The target is a TetR/AcrR family transcriptional regulator from Bullifex. Its binding site combines an exposed strand, whose backbone can pair with another strand, with neighbouring helices that present both hydrophobic and charged side chains.

Target sequence: MTKIDILNASISIISLEGFEKLTLSTLADKLGVKKASIYYYFSSKDEIILSLYENAKKILSRFTFNINFSLSSAEVLTAVYTHWEKIYNDKEFSLYLSLIEQRYMIDDEAFEIKNSLDLMIEAQSDAVIENLIERKKLFFPNKKLLSFLFSASAKESLKREESESFIEDFISSFSH

The starting design is a 63-residue minibinder: MKTPKIEFADSFKEFKELVEEYAKKNKDIKYHPPKPEDEKDRLFFFNFFDKDGNLHILIYVDK

In silico complex, binder last:
Amino acid sequence: MTKIDILNASISIISLEGFEKLTLSTLADKLGVKKASIYYYFSSKDEIILSLYENAKKILSRFTFNINFSLSSAEVLTAVYTHWEKIYNDKEFSLYLSLIEQRYMIDDEAFEIKNSLDLMIEAQSDAVIENLIERKKLFFPNKKLLSFLFSASAKESLKREESESFIEDFISSFSH
Amino acid sequence: MKTPKIEFADSFKEFKELVEEYAKKNKDIKYHPPKPEDEKDRLFFFNFFDKDGNLHILIYVDK
Repeated sequence: MTKIDILNASISIISLEGFEKLTLSTLADKLGVKKASIYYYFSSKDEIILSLYENAKKILSRFTFNINFSLSSAEVLTAVYTHWEKIYNDKEFSLYLSLIEQRYMIDDEAFEIKNSLDLMIEAQSDAVIENLIERKKLFFPNKKLLSFLFSASAKESLKREESESFIEDFISSFSH
Repeated sequence: MKTPKIEFADSFKEFKELVEEYAKKNKDIKYHPPKPEDEKDRLFFFNFFDKDGNLHILIYVDK
């Protein structure tokens, strides 16, 4: 049993059963070990959670994006949303997003990660929308408002389990 | 509260140099630079958390 095994079991319990279900007892049971074996690596649940936040930040640092602006505005906006969707639905990262969503109202570190993700989407939306307008591929008087609507629609679509996406409706309404 | 750092590169050369500089300082960053023929009419995002927990959002848009 390794430190990594403990962290993987921990994020699995939190994601599938909830933050309060993670205890040293439930963790030891899942791993088939005694609590003392866990204490060898971590002195508390809080220490485990801090390590999970560091893992989330490392995973997020692995995602990159590029797109060719010679494509249509619909294709560019779709590709940008697909990039965010790839991050949010990543098999590994989505487990950490579950922790962040459970804790962001209570825990400053979870809040900072969530806020950073939101600001990333907002900044990337600004860059894409402003440049599509500058290249005359989108037509809208207030570029900041359009970017806000795109990013807000994207964030909401990333959260929902609906079969239809707000982002698809946005793209079809504003692009050609 | 920490504030994300939004950074715009003025050229693709500058963008690549910044990414390579950050990758040398932080081995958790995985980046494969595009080939030169892939640089035209491109938008690039490169994001990472530094050691102090600040998010860097590096952007290049080909002019």

The binder's second strand runs along target residues F65 to N68, while its first and third strands meet the target helix carrying S116, M120, A123 and A127. All structures and binding outcomes described here are computed, and confirming them would take experiments. Each design makes one substitution in the parent sequence, meaning the best design so far.

## Design 1: L55M

With L55M in its third strand, the design is expected to bind about as well as the parent sequence. Leucine rests against target S116, and the longer methionine also reaches target L60 and M120. The added reach brings no clear benefit, so leucine stays.

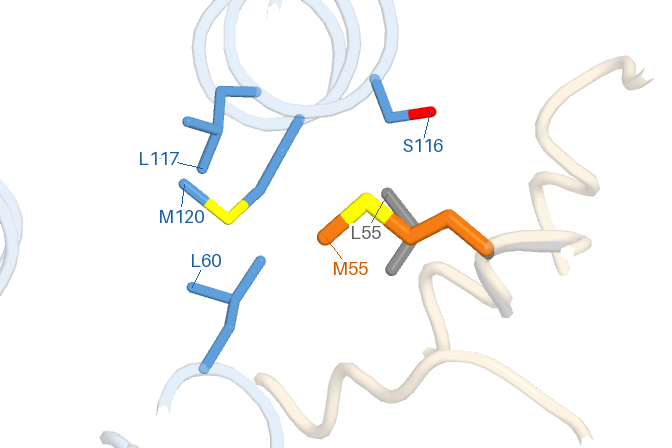
L55M is shown with the old side chain in gray, the new one in orange, and target L60, S116, L117 and M120 in blue. Here and below, any dashes link polar atoms that lie close in one sampled model; the text counts only contacts that most of the models share.

## Design 2: F48L

F48L, in the second strand, is expected to give a weaker binder. The phenylalanine lies against target S61, which leucine only grazes. The smaller side chain probably covers this surface less well, and F48 is retained.

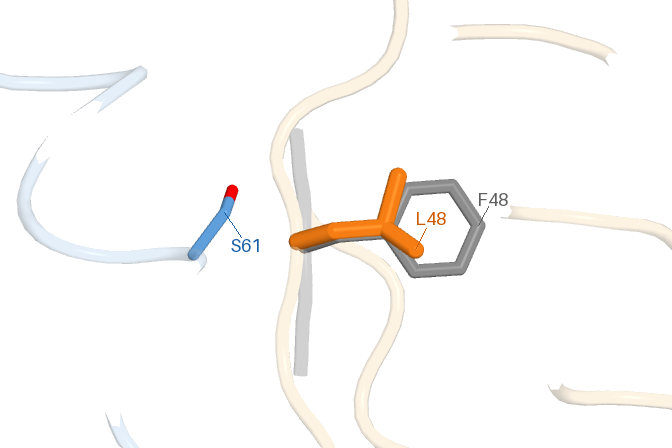
F48L is shown beside target S61.

## Design 3: G53D

The third-strand substitution G53D is also predicted to weaken binding. Glycine scarcely meets target K57, whereas aspartate forms a salt bridge with it but also approaches the negatively charged target E54. Repulsion, or the loss of glycine's backbone freedom, may outweigh the new attraction. Glycine stays.

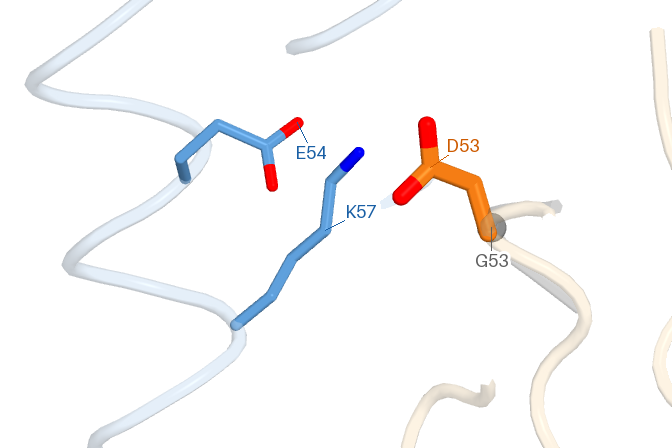
G53D is shown with target E54 and K57.

## Design 4: D41N

D41N, in the loop before the second strand, is expected to make a stronger binder. Aspartate forms a backbone hydrogen bond with target F69 and a salt bridge with target R135. Asparagine keeps the backbone bond, settles against F69, and hydrogen-bonds to target N68 and R135. An amide can both donate and accept hydrogen bonds, which may suit these neighbours better than a charge does. D41N enters the parent sequence.

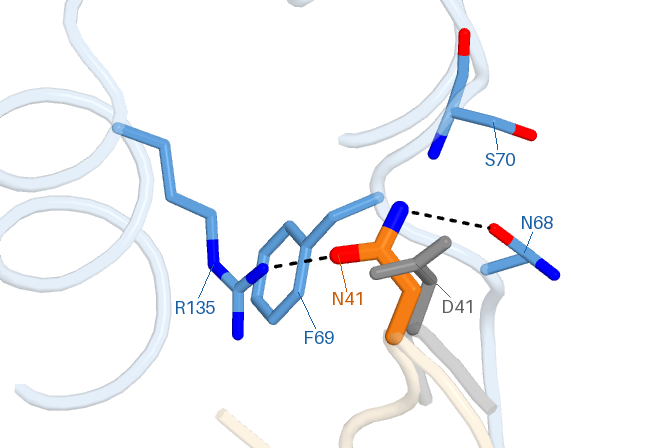
D41N is shown among target N68, F69, S70 and R135.

## Design 5: Y31H

The loop substitution Y31H is expected to produce a much weaker binder. Tyrosine touches target T64, while the smaller histidine finds no lasting contact. Elsewhere, binder N41 trades its hydrogen bond with target N68 for one with target S70, and other contacts shift. The penalty may therefore reflect a wider rearrangement more than the local loss. Y31 is kept.

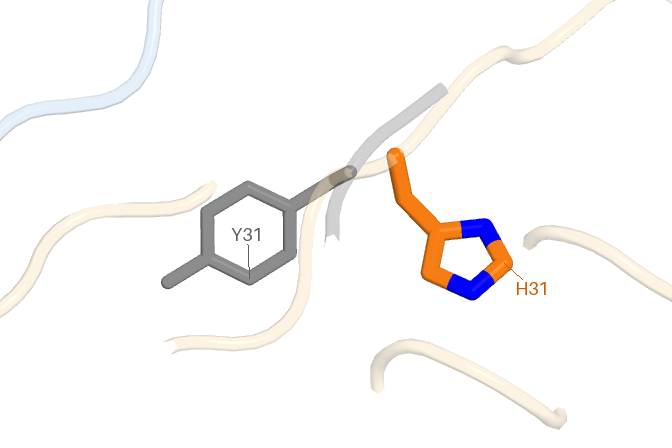
Y31H is shown with the old binder laid onto the new pose and no target residue near enough to draw.

## Design 6: L43F

Predicted binding falls sharply with L43F in the second strand. Leucine sits among target F65, F69, A127 and V128. Phenylalanine keeps the backbone bond to target I67 and now leans on that residue, but loses F65. Nearby, binder N41 loses its hydrogen bonds to target N68 and R135, suggesting that the bulky ring displaces the adjoining loop. The substitution is dropped.

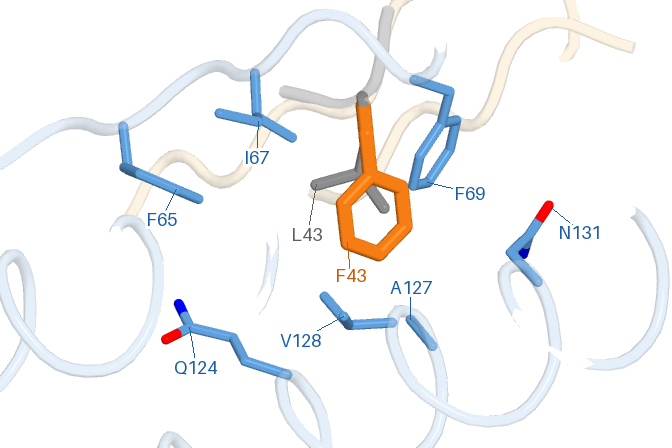
L43F is shown with surrounding target residues, including F65, I67, F69, A127 and V128.

## Design 7: R42Y

A design carrying R42Y, at the start of the second strand, is expected to be a far weaker binder. Arginine hydrogen-bonds to target N66 and lies along target I67 and N68. Tyrosine touches the same residues without the hydrogen bond, and binder N41 loses its bond to N68. Aromatic contact appears to be a poor replacement for this polar network, so R42 remains.

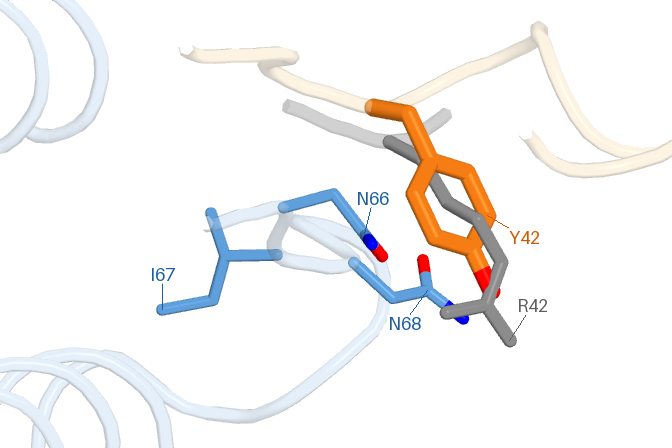
R42Y is shown against target N66, I67 and N68.

## Design 8: D28Q

D28Q, a loop substitution, is expected to yield a weaker binder. In the parent sequence, aspartate forms a salt bridge with target R62. Neutral glutamine instead rests on target K58. Losing the charge pair is a plausible cause, although the bond from binder N41 to target N68 also disappears. Aspartate is retained.

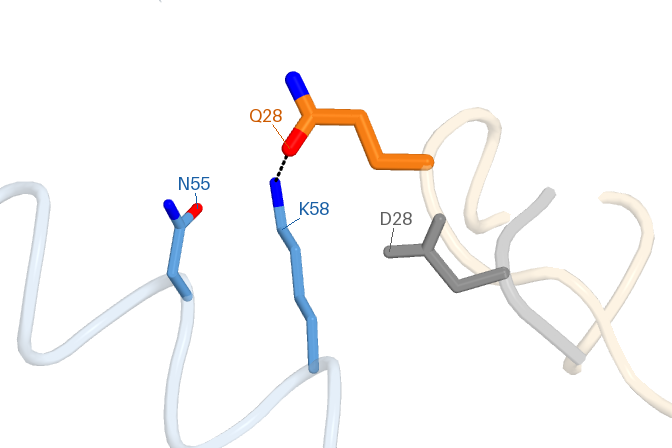
D28Q is shown near target N55 and K58, with the old binder laid onto the new pose.

## Design 9: L43I

With L43I in the second strand, the design is expected to be a stronger binder. Isoleucine gives up leucine's contact with target F65 but preserves those with target F69, A127 and V128, along with the backbone bond to target I67. Binder K40 gains a backbone hydrogen bond to target N68.

Phenylalanine also lost F65, so that contact cannot explain their opposite outcomes. Isoleucine matches leucine in size, and its beta-branched shape favors strands, which may steady this segment without crowding the loop. L43I is carried forward alongside D41N.

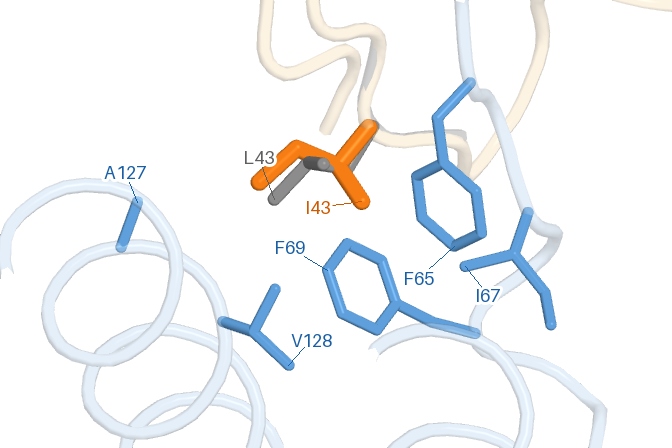
L43I is shown among target F65, I67, F69, A127 and V128.

## Design 10: N41V

The loop substitution N41V is predicted to weaken binding greatly. Valine maintains the backbone bond and contact with target F69, but its hydrocarbon side chain cannot hydrogen-bond to target N68 or R135. Binder K40 also loses its bond to N68. Together with the aspartate comparison, this suggests that the position favors a neutral but polar side chain. N41 stays.

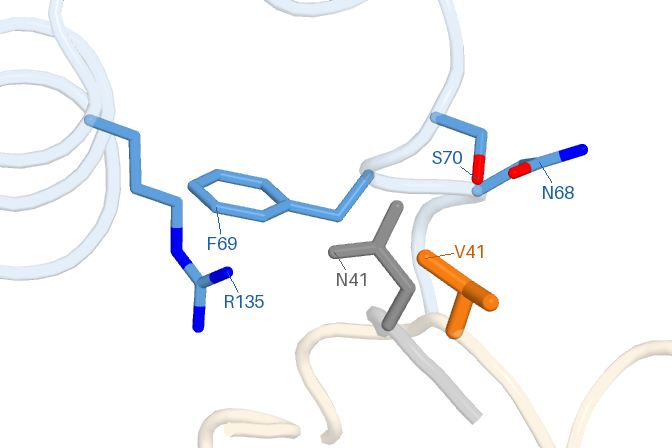
N41V is shown with target N68, F69, S70 and R135.

## Design 11: Y22Q

Y22Q, in the binder's first helix, is expected to give a stronger binder. Tyrosine touches target S61, whereas glutamine has no persistent target contact, so the benefit is probably indirect. Binder N26 gains a hydrogen bond to the backbone of target K58, and binder N47 gains a backbone hydrogen bond to S61. Removing the ring may let these segments settle more favorably.

Binder Y31 also leaves target T64, another sign that losing this contact alone does not explain Y31H. Y22Q joins the parent sequence.

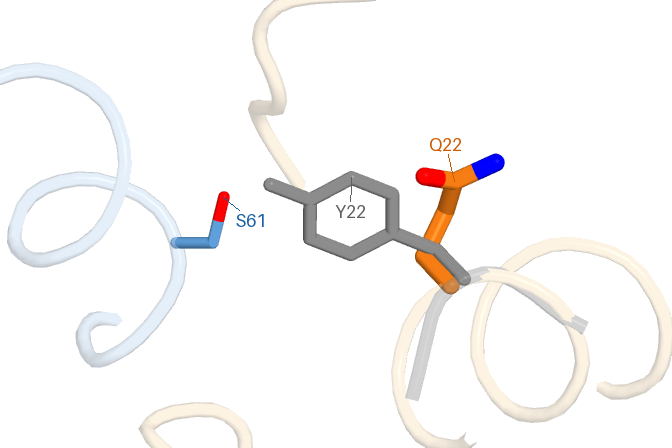
Y22Q is shown near target S61.

## Design 12: F8Y

Expected binding is essentially unchanged by F8Y in the first strand. Phenylalanine lies against target A127, while tyrosine only brushes it. This contact seems to contribute little, and the parent sequence keeps F8.

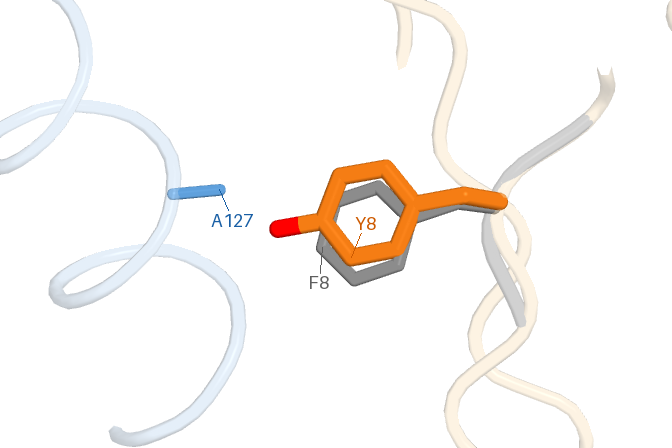
F8Y is shown beside target A127.

## Design 13: N26H

The loop substitution N26H is expected to make a weaker binder. Asparagine hydrogen-bonds to the backbone of target K58, but histidine makes no consistent target contact. Its ring may hold the polar atoms in an unsuitable position for that bond. Binder N41 also loses its bond to target N68, and the substitution is set aside.

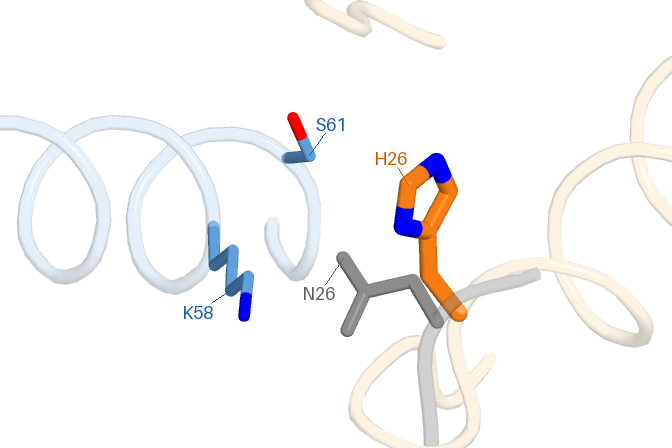
N26H is shown with target K58 and S61.

## Design 14: F49M

With F49M in the second strand, a much weaker binder is expected. Phenylalanine spans target K57, L60 and S116, linking separate helices. Methionine touches only target K57 and K58, and binder N26 loses its bond to the K58 backbone. A broad, rigid ring probably fills this space better than a flexible chain, so F49 is kept.

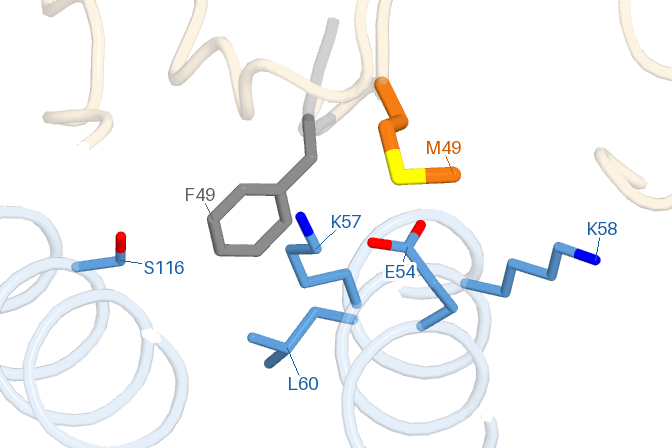
F49M is shown among target E54, K57, K58, L60 and S116.

## Design 15: N26W

N26W, in the loop after the helix, lowers the predicted binding strength. Tryptophan lies against target K58 but lacks asparagine's hydrogen bond to its backbone, and binder N47 loses contacts with target L60 and S61. As with histidine, a ring appears unable to replace the small amide. N26 remains.

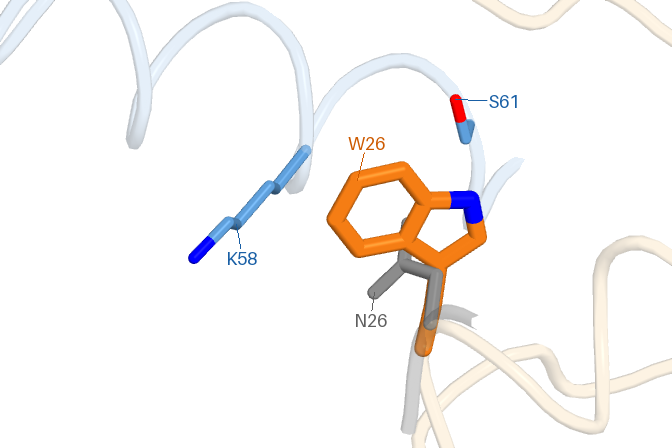
N26W is shown beside target K58 and S61.

## Design 16: L55S

The third-strand substitution L55S is expected to leave binding about the same. Serine replaces leucine's nonpolar contact with target S116 by a hydrogen bond. The binder's N-terminal segment gains contacts while its second strand loses some. Leucine, methionine and serine fare similarly, suggesting a tolerant position, and leucine is retained.

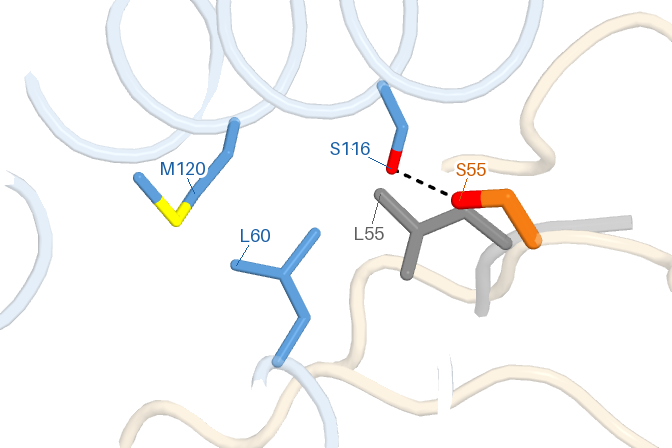
L55S is shown with target L60, S116 and M120.

## Design 17: M1A

At the N-terminus, M1A is expected to produce a weaker binder. Both side chains only skim target E112, so the local contacts do not explain the result. Farther away, binder K40, F46 and N47 lose contacts with target N68, S61 and L60, respectively. Methionine stays.

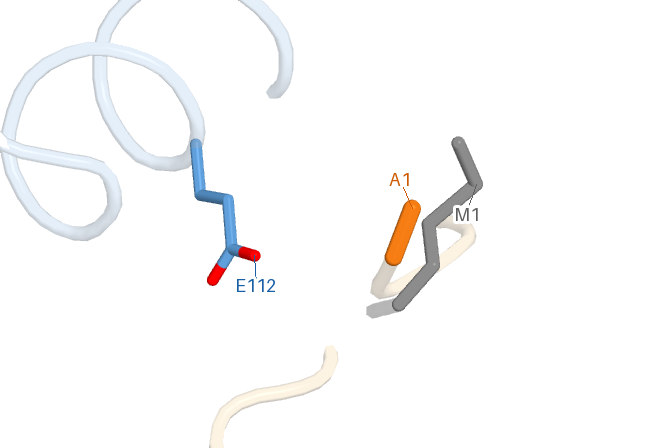
M1A is shown near target E112.

## The resulting design and its interface

The best design overall combines Y22Q, D41N and L43I: MKTPKIEFADSFKEFKELVEEQAKKNKDIKYHPPKPEDEKNRIFFFNFFDKDGNLHILIYVDK

It is expected to be a much stronger binder than the starting design, and its interface is predicted with confidence.

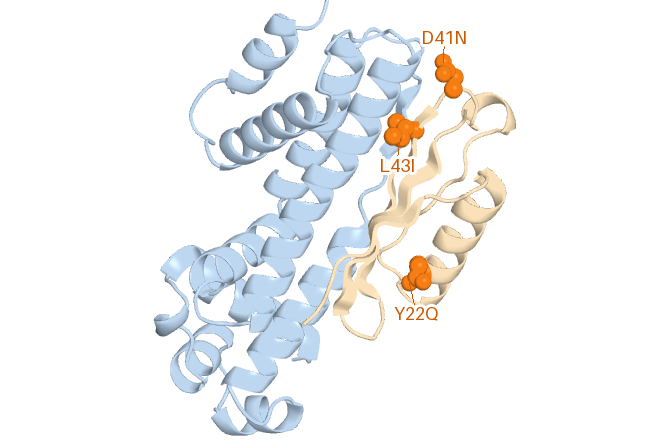
The whole complex is shown with the target in pale blue, the binder in pale orange, and the side chains changed by Y22Q, D41N and L43I as orange spheres.

The predictions favor a binder that pairs with the target's exposed strand and covers the adjacent helices with hydrophobic side chains. Binder I43 and F45 make backbone bonds to target I67 and F65, while binder I6, I57 and I59 cover the surface around target A123 and A127. Among the residues tried, binder position 43 does best with beta-branched isoleucine, and positions 48 and 49 with phenylalanine.

Around this core, the predictions favor well-placed polar groups on the binder: asparagine at 41 for target N68 and R135, arginine at 42 for target N66, asparagine at 26 for the backbone of target K58, and aspartate at 28 for target R62. They also prefer glutamine at binder position 22, tyrosine at 31 and methionine at 1, for reasons that direct contacts leave unclear. Positions 8 and 55 tolerate the alternatives tried.

The binder changes that the predictions disfavor are an aromatic ring at 26, 42 or 43, a nonpolar side chain at 41, loss of the ring at 48 or 49, and a negative charge at 53 beside target E54.